# An antibody Fv against ribonuclease Z

The surface covered by this binder was a patchwork: a short strand, the loops around it, and helical stretches that mixed acidic side chains with leucines and isoleucines. It belonged to ribonuclease Z from an unclassified member of the Flavobacteriaceae, of which our sequence may be a single domain.

Target: MTFESKENTTIITCKDSDIIGRPFRDEIKRKYKSFSSHNIVVDLSLIKPVLSKHIKDFIELAGHHKNLNNKSFVIVTGPISLKRLPEGLTVVPTLHEALDTVEIEEIERDLGI

Starting Fv: VH: QVQLKESGPGLVAPSQSLSITCTVSGFSLRFYYVNWVRQPPGKGLEWLGMIAHRGYTFYNSALKSRLSISKDNSKSQVFLKMNSLHTDDTARYYCARAESGTLDYWGQGTTLTVSS VL: DIQMTQSPASLSASVGETVTITCRASGNIGNTLAWYQQKQGKSPQLLVYYVDFRDDGVPSRFSGSGSGTQYSLKINSLQPEDFGSYYCQHTVFGPSTFGGGTKLEIK

Folding the sequences together gives this model.
């Protein structure tokens, strides 16, 4: 996996050599302190196919990050069935849309809402 | 089961204000954007605005001065208000859930007629 | 702001024919495009998003294509239940735009 940080956002990219699912999530958790104050974007779009089980592994980490650190957590998957997405996770098909979502959520935080 | 349902006054006089309520079920307004779209009789779809997870709004720039969108997450309701109604505002008004910018579930719509 | 120009505005075709509806964006939209079907007297329904990804339950005779500023919806082997109106949309987190619509009538 690779980590790119720009301003207050860390983009974590899943590479073909990574083991998607719990091993990938657990590696992110191991390094979490180094970016816990940032908005987080997890880019899975290089992996085809992405399954709903791979996304669901992030429910706990995303909830922790959003609720305790008050920062965005967004997953990028490419196109995926909209009906199978878990509530409580922010899932978008492209990195561009993930960064737009982070920006909107930053505006909402700055407004105190 | 995801559902959205619009409820409005049906008939309103010109120059008055509109209030339409979208009641949702099967999902939380904290996790989804909701869009408002209208359709005048025999015409196409016109996007009006949307409300984000915590209440930030975007509006159609041509209508922005007359529109207000708000919500109450605890009541599962989204509100559309429009001031200074004109006969051209006669349309069917829809609310729709957005998933990744795509409107995946729509309400049945409610008809507003602006007439003396 | 992106403008969506949809053509044709109306189209008549026979059952079994193949039709194509086009949508042109005023600038590059990066494949953030959806197609909706609206049957007479009903709400719009999602058909296709991200250019070519069919929503669950949409028949395979519907196919989307395009990139950049040019996008199309193709309906192969037209069926009686396919008549109605079709709309493209620039799917965005922000001010959104629909195409003008295409009314598809079955001869």
């Amino acid at each position: 996996m690779t980590f790119e940080s720009k301003e207050n956002t860390t983009i974590i990219t899943c590479k073909d050599s990574d083991i998607i699912g719990r091993p990938f999530r657990d590696e992110i958790k191991r390094k979490y302190k180094s970016f816990s104050s940032h908005n987080i974007v997890v880019d899975l779009s290089l992996i085809k196919p992405v399954l709903s089980k791979h996304i669901k592994d992030f429910i706990e980490l995303a909830g922790h990050h959003k609720n305790l650190n008050n920062k965005s957590f967004v997953i990028v998957t490419g196109p995926i069935s909209l009906k199978r997405l878990p509530e409580g996770l922010t899932v978008v098909p492209t990195l561009h849309e993930a960064l737009d979502t982070v920006e909107i959520e930053e505006i909402e935080r700055d407004l105190g809402i | 089961q995801v559902q959205l349902k619009e409820s409005g006054p049906g008939l309103v006089a010109p120059s008055q204000s509109l209030s339409i309520t979208c009641t949702v079920s099967g999902f939380s307004l904290r996790f989804y954007y909701v869009n408002w779209v209208r359709q005048p009789p025999g015409k196409g779809l016109e996007w009006l605005g949307m409300i984000a997870h915590r209440g930030y709004t975007f509006y159609n720039s041509a209508l922005k001065s007359r529109l207000s969108i708000s919500k109450d997450n605890s009541k599962s309701q989204v509100f559309l208000k429009m001031n200074s109604l004109h006969t051209d505002d006669t349309a069917r008004y829809y609310c729709a859930r957005a998933e990744s910018g795509t409107l995946d579930y729509w309400g049945q719509g409610t008809t507003l007629t602006v007439s003396s | 702001d992106i403008q969506m120009t949809q053509s044709p505005a109306s189209l008549s075709a026979s059952v079994g024919e193949t039709v194509t509806i086009t949508c042109r964006a005023s600038g590059n939209i990066g494949n953030t495009l959806a197609w909706y079907q609206q049957k007479q007297g009903k709400s719009p329904q999602l058909l296709v998003y991200y250019v070519d990804f069919r929503d669950d339950g949409v028949p395979s005779r519907f196919s989307g294509s395009g990139s950049g500023t040019q996008y199309s919806l193709k309906i192969n082997s037209l069926q009686p239940e396919d008549f109605g109106s079709y709309y493209c949309q620039h799917t965005v987190f922000g001010p959104s735009t629909f195409g003008g619509g295409t009314k598809l009538e079955i001869k």

All structures were generated by a model, and all effects on binding were predicted from them rather than measured. Antibody residues carry H: or L: for the heavy or light chain and are numbered sequentially along each, while target residues have no prefix. Each round mutated the best design so far, called the reference, and was compared with it.

## Round 1: L:F53L

With L:F53L, the Fv was expected to be a much weaker binder. In CDR-L2, L:Phe53 had rested on the target's Pro79 and Ile80, but the leucine variant could not be placed reliably. Since leucine is also hydrophobic, the ring's broad, flat face was probably what mattered.

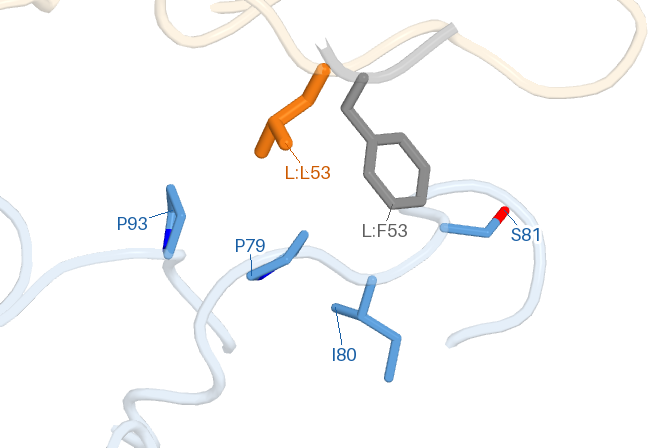
L:F53L is shown by Pro79, Ile80, Ser81 and Pro93, with the old side chain gray, the new one orange and the target's residues blue. Throughout, dashed lines are the polar contacts of just the one model drawn; the text counts only contacts that most of the models share.

## Round 2: L:G94R

L:G94R was expected to make a stronger binder and became the reference. The glycine in CDR-L3 had made no lasting contact, whereas arginine reached Asp100 and formed a salt bridge, a plausible source of the gain. CDR-H3 also rearranged: H:Glu99 left Leu82 and Leu85 to hydrogen-bond with the Val91 backbone, and H:Ser100 switched its bond from that backbone to Glu97.

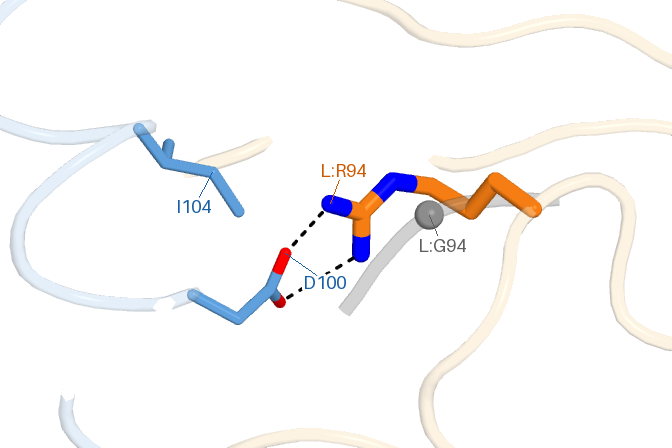
L:G94R is shown by Asp100 and Ile104, with the old binder laid onto the new pose.

## Round 3: H:Y56G, L:Y49K, L:Y50K

Combining H:Y56G, L:Y49K and L:Y50K gave what was expected to be a far weaker binder. H:Tyr56 in CDR-H2 had covered Ile107, Glu108 and Leu111. Framework residue L:Tyr49 had lain against Pro79 and Leu82, and L:Tyr50 in CDR-L2 against Pro79, Pro93 and Thr94. No dependable pose emerged, perhaps because three rings had left largely nonpolar patches at once.

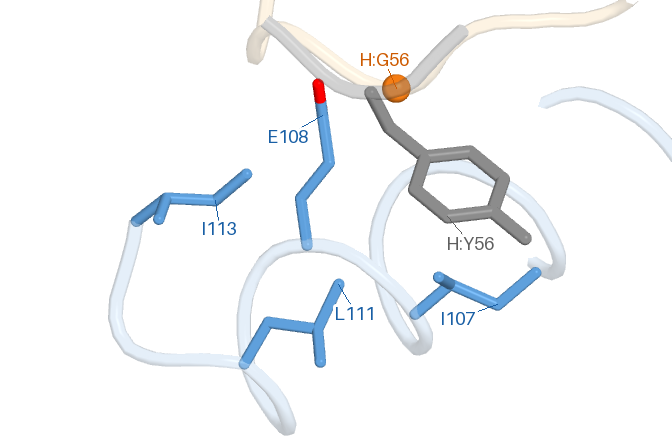
H:Y56G is shown on the earlier design's pose, near Ile107, Glu108, Leu111 and Ile113.

## Round 4: H:G55N, L:Y49R, L:R94T

The variant carrying H:G55N, L:Y49R and L:R94T was expected to be a much weaker binder, and its position on the target was uncertain. Threonine could not supply the salt bridge to Asp100, arginine brought charge near Pro79 and Leu82, and asparagine replaced a CDR-H2 glycine whose backbone had bonded to Glu108. Any of these could have contributed.

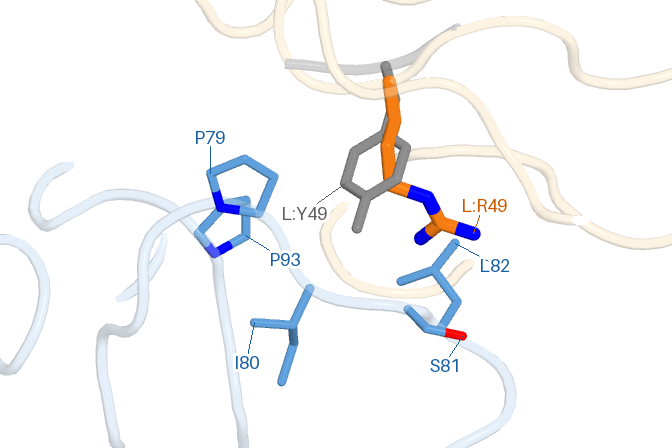
L:Y49R is shown on the earlier design's pose, among Pro79, Ile80, Ser81, Leu82 and Pro93.

## Round 5: L:Y49K, L:F93W

From L:Y49K with L:F93W, a weaker binder was expected. Lysine only grazed Ile80, giving up the tyrosine's packing and its hydrogen bond to the Ile80 backbone. In CDR-L3, tryptophan lay on Asp100 and Ile104, where phenylalanine had touched His96. CDR-H3 also lost its bonds to Val91 and Glu97, so the cost could not be pinned on one site.

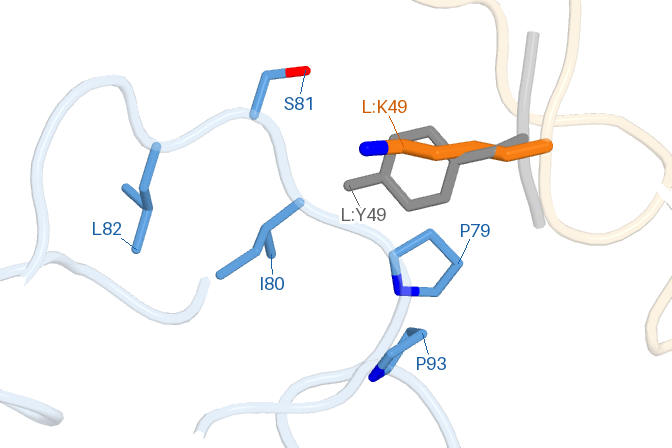
L:Y49K is shown with Pro79, Ile80, Ser81, Leu82 and Pro93.

## Round 6: L:D55E

L:D55E was expected to yield a weaker binder. This CDR-L2 aspartate had no stable contact, and glutamate merely brushed Lys83. Meanwhile, H:Asp104 and L:Tyr49 both came away from Leu82, suggesting that the extra methylene disturbed nearby packing.

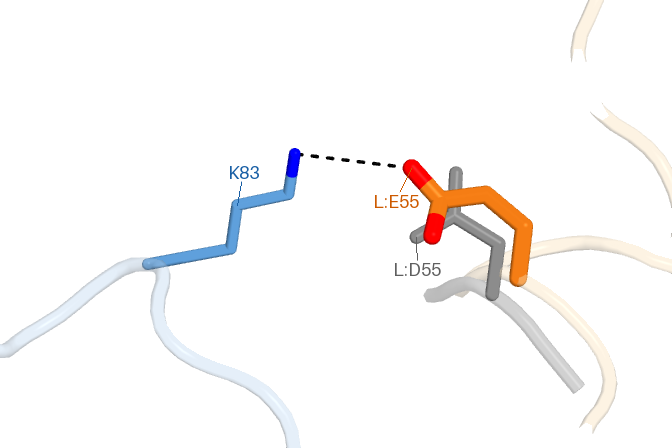
L:D55E is shown beside Lys83.

## Round 7: H:E99Q, L:F53Y

Together, H:E99Q and L:F53Y were expected to make a stronger binder, and both passed into the reference. Glutamine bonded to the backbone of Leu89 as well as Val91, plausibly because its amide can donate hydrogen bonds as well as accept them. Tyrosine kept the ring on Pro79 and Ile80 and added a bond to the Ser81 backbone. L:Asp55 also gained a salt bridge with Lys83. Neither mutation was tested alone, so the credit stayed with the pair.

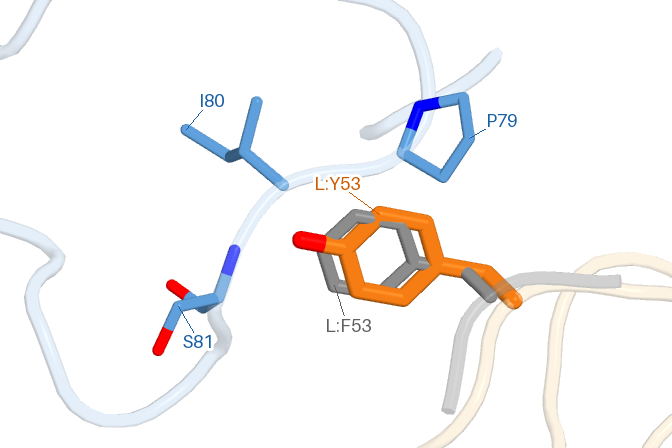
L:F53Y is shown against Pro79, Ile80 and Ser81.

## Round 8: H:F31Y, L:T32Q, L:F93L

H:F31Y, L:T32Q and L:F93L left the expected binding about the same, and the reference stood. In CDR-H1, tyrosine kept the phenylalanine's contact with Gly88 but not Glu87. In CDR-L1, glutamine settled against Glu97, which threonine had only skimmed. L:Leu93 exchanged His96 for Asp100 and Ile104, and L:Arg94 gained a salt bridge with Glu103, while L:Val92 lost its packing. Gains and losses may have cancelled.

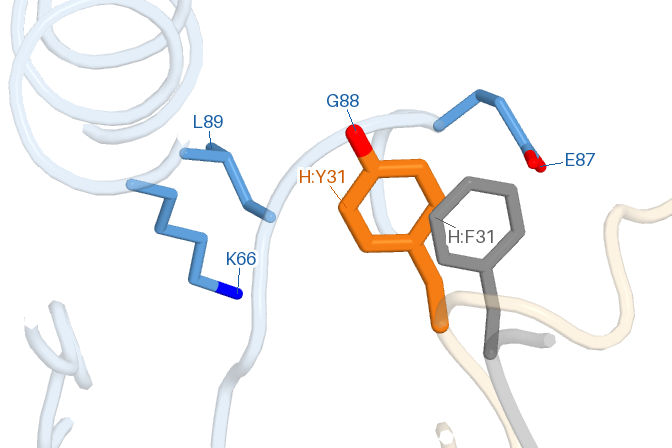
H:F31Y is shown near Lys66, Glu87, Gly88 and Leu89.

## Round 9: H:R54V, H:Y56T, L:Y50F

A far weaker binder was expected after H:R54V, H:Y56T and L:Y50F. H:Arg54 had lain along Glu108 and Ile113, and H:Tyr56 over Ile107, Glu108 and Leu111. Short, branched side chains probably could not cover that surface, although L:Tyr50, on Pro79 and Thr94, also lost its hydroxyl. Without a trustworthy pose, the cause stayed open.

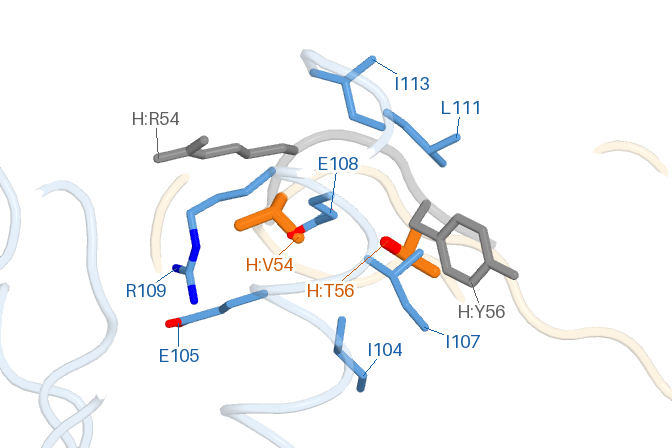
H:R54V and H:Y56T are shown on the earlier design's pose, facing Ile104, Glu105, Ile107, Glu108, Arg109, Leu111 and Ile113.

## Round 10: H:F31S

The H:F31S variant was expected to be a weaker binder. Serine hydrogen-bonded to Glu87 but no longer covered Gly88, and H:Ser100 lost its bond to Glu97. A ring lying over glycine's exposed backbone seemed to be worth more than the new polar contact, consistent with tyrosine being tolerated in round 8.

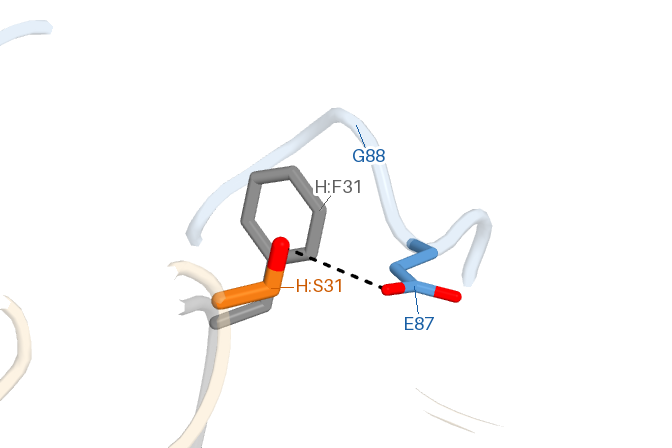
H:F31S is shown with Glu87 and Gly88.

## Round 11: H:H53R, H:T102V

With H:H53R and H:T102V, the Fv was expected to be neither a stronger nor a weaker binder, so neither was kept. The CDR-H2 histidine had hardly reached the target, while arginine bonded to Thr90 and formed a salt bridge with Glu105. In CDR-H3, valine skimmed Leu82 as threonine had. The loss of the bonds from H:Ser100 to Glu97 and from L:Asp55 to Lys83 may have offset the gains.

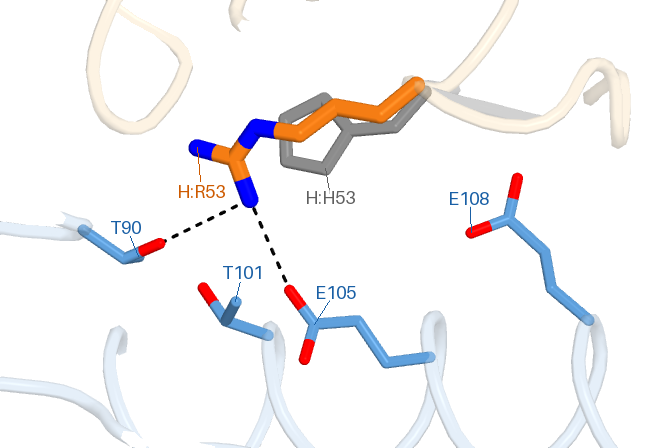
H:H53R is shown among Thr90, Thr101, Glu105 and Glu108.

## Round 12: H:S28G, H:Y56W, H:D104Y

H:S28G, H:Y56W and H:D104Y added up to an Fv expected to be a weaker binder. Each new residue kept its predecessor's partners: Glu87 for H:Gly28 in CDR-H1, Ile107, Glu108 and Leu111 for H:Trp56, and Leu82 for H:Tyr104 in CDR-H3. The losses appeared in the light chain, where L:Tyr49 left Leu82, L:Tyr50 left Pro79 and L:Tyr53 left Ile80. Added bulk may have shifted that cluster.

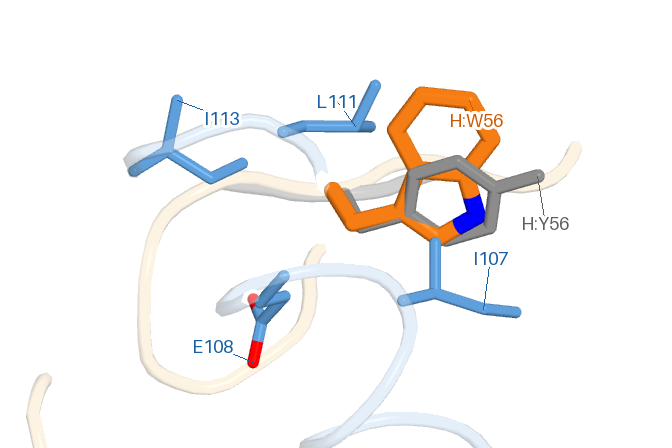
H:Y56W is shown over Ile107, Glu108, Leu111 and Ile113.

## Round 13: H:Y32H, H:G55W, H:D104K

The combination of H:Y32H, H:G55W and H:D104K was expected to be a much weaker binder, with no well-defined pose. H:Tyr32 in CDR-H1 had only grazed Glu87. Tryptophan may have crowded the backbone bond from H:Gly55 to Glu108, and lysine reversed a charge beside Leu82, but these effects could not be separated.

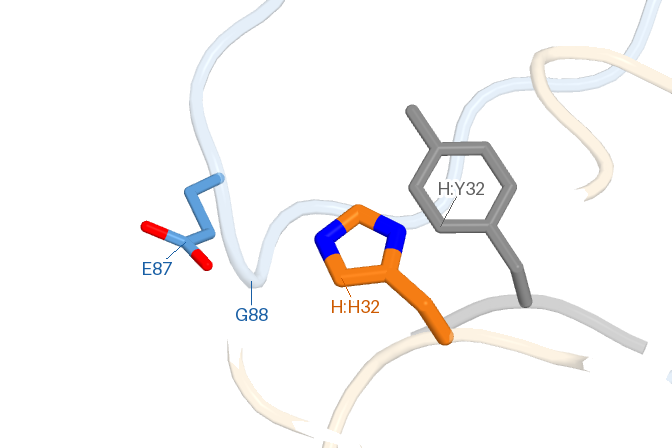
H:Y32H is shown near Glu87 and Gly88.

## Round 14: L:D55E

L:D55E, now applied to the round 7 reference, was again expected to give a weaker binder. Both acids formed a salt bridge with Lys83, but with glutamate the three light-chain tyrosines lost the same contacts as in round 12. As in round 6, the longer side chain apparently unsettled its neighbours.

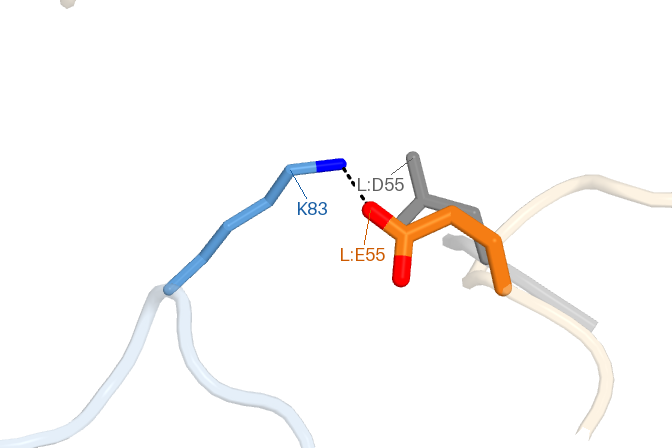
L:D55E is shown with Lys83.

## Round 15: H:R54Y, H:S100T, L:Y49N

For H:R54Y, H:S100T and L:Y49N, a roughly equal binder was expected, and the reference stayed. H:Tyr54 kept the backbone bond to Glu108 and traded Ile113 for Glu105. Threonine touched Glu97 without serine's hydrogen bond, and asparagine only brushed Leu82, abandoning the extensive contacts of L:Tyr49. The contacts did not explain why this cost so little, but that tyrosine was evidently replaceable in this setting.

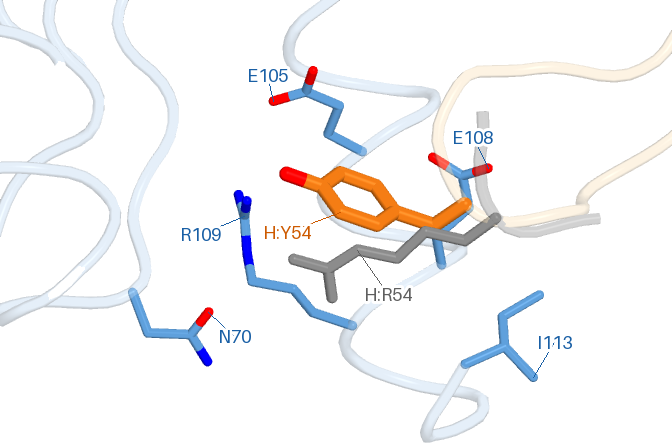
H:R54Y is shown among Asn70, Glu105, Glu108, Arg109 and Ile113.

## Round 16: H:Q99I

H:Q99I was expected to produce a weaker binder. Isoleucine nestled against Leu82 and Leu85 but could not replace glutamine's hydrogen bonds to the Leu89 and Val91 backbone, and H:Ser100 lost its bond to Glu97. Despite its hydrophobic neighbours, this position seemed to favor a polar tip that could satisfy the target's backbone.

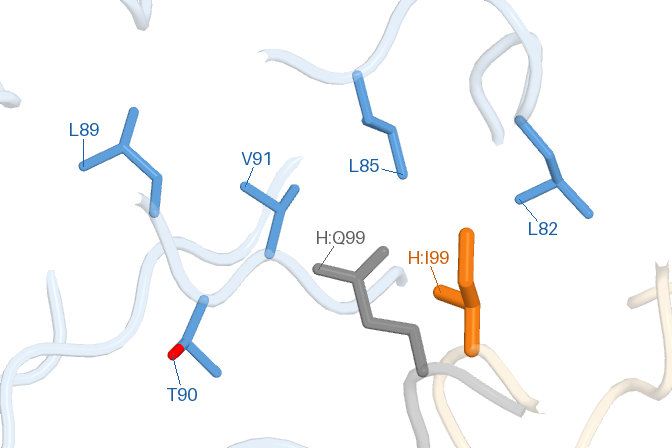
H:Q99I is shown with Leu82, Leu85, Leu89, Thr90 and Val91.

## Round 17: H:G101S, L:F93L, L:P95R

With H:G101S, L:F93L and L:P95R came a design expected to be a stronger binder, and it took over as the reference. In CDR-H3, glycine had scarcely met Glu97, whereas serine bonded to it through both backbone and side chain. L:Leu93 lay on Asp100 instead of His96. Neither proline nor arginine at L:95 made a steady contact, so any effect there was presumably indirect, through loop shape or charge. No mutation was isolated as the cause.

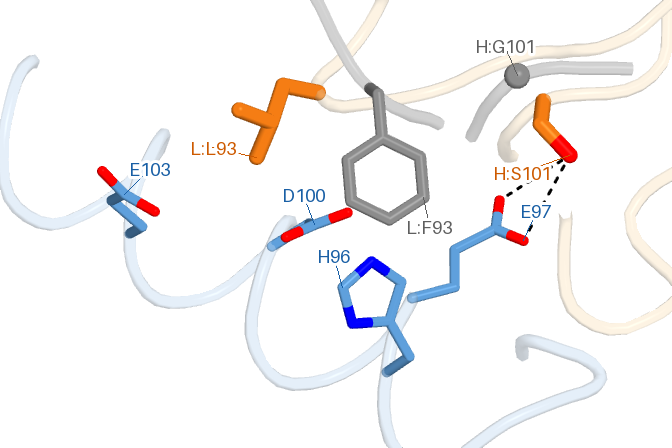
L:F93L and H:G101S are shown near His96, Glu97, Asp100 and Glu103.

## What this target wants

The round 17 design was the best overall, and was expected to be a far stronger binder than the starting Fv. It carried H:E99Q, H:G101S, L:F53Y, L:F93L, L:G94R and L:P95R, and its interface was modelled with confidence.

Final Fv: VH: QVQLKESGPGLVAPSQSLSITCTVSGFSLRFYYVNWVRQPPGKGLEWLGMIAHRGYTFYNSALKSRLSISKDNSKSQVFLKMNSLHTDDTARYYCARAQSSTLDYWGQGTTLTVSS VL: DIQMTQSPASLSASVGETVTITCRASGNIGNTLAWYQQKQGKSPQLLVYYVDYRDDGVPSRFSGSGSGTQYSLKINSLQPEDFGSYYCQHTVLRRSTFGGGTKLEIK

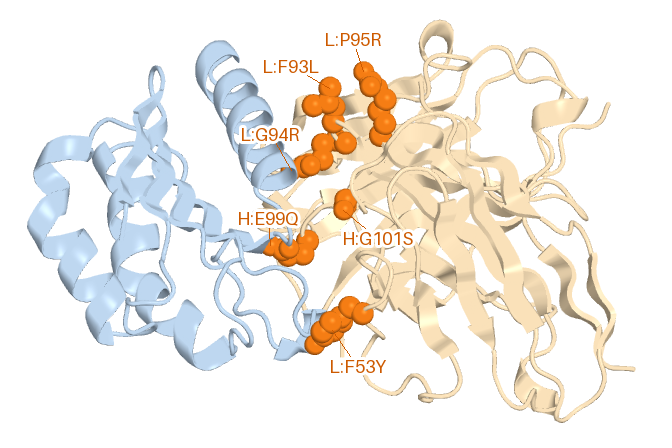
The final complex is shown with the target pale blue, the binder pale orange and the side chains that differ from the start as orange spheres.

The predictions favored aromatic rings on the target's loops, most clearly at L:53 over Pro79 and Ile80 and at H:31 over Gly88. The best design also kept L:Tyr49 and L:Tyr50 around Pro79, and H:Arg54, H:Gly55 and H:Tyr56 around Glu108 and its hydrophobic neighbours.

Toward the centre, they favored hydrogen-bond donors: glutamine at H:99 for the Val91 backbone, and serines at H:100 and H:101 for Glu97. Arginine was favored at L:94 near Asp100, although in the final model it packed on Ile104 without its earlier salt bridge.

The mutations to avoid, on single-change predictions, were leucine at L:53, serine at H:31, isoleucine at H:99 and glutamate at L:55. Positive charge at L:49, small residues at H:56 and replacements for H:Gly55 were also suspect, though they were tried only in combinations.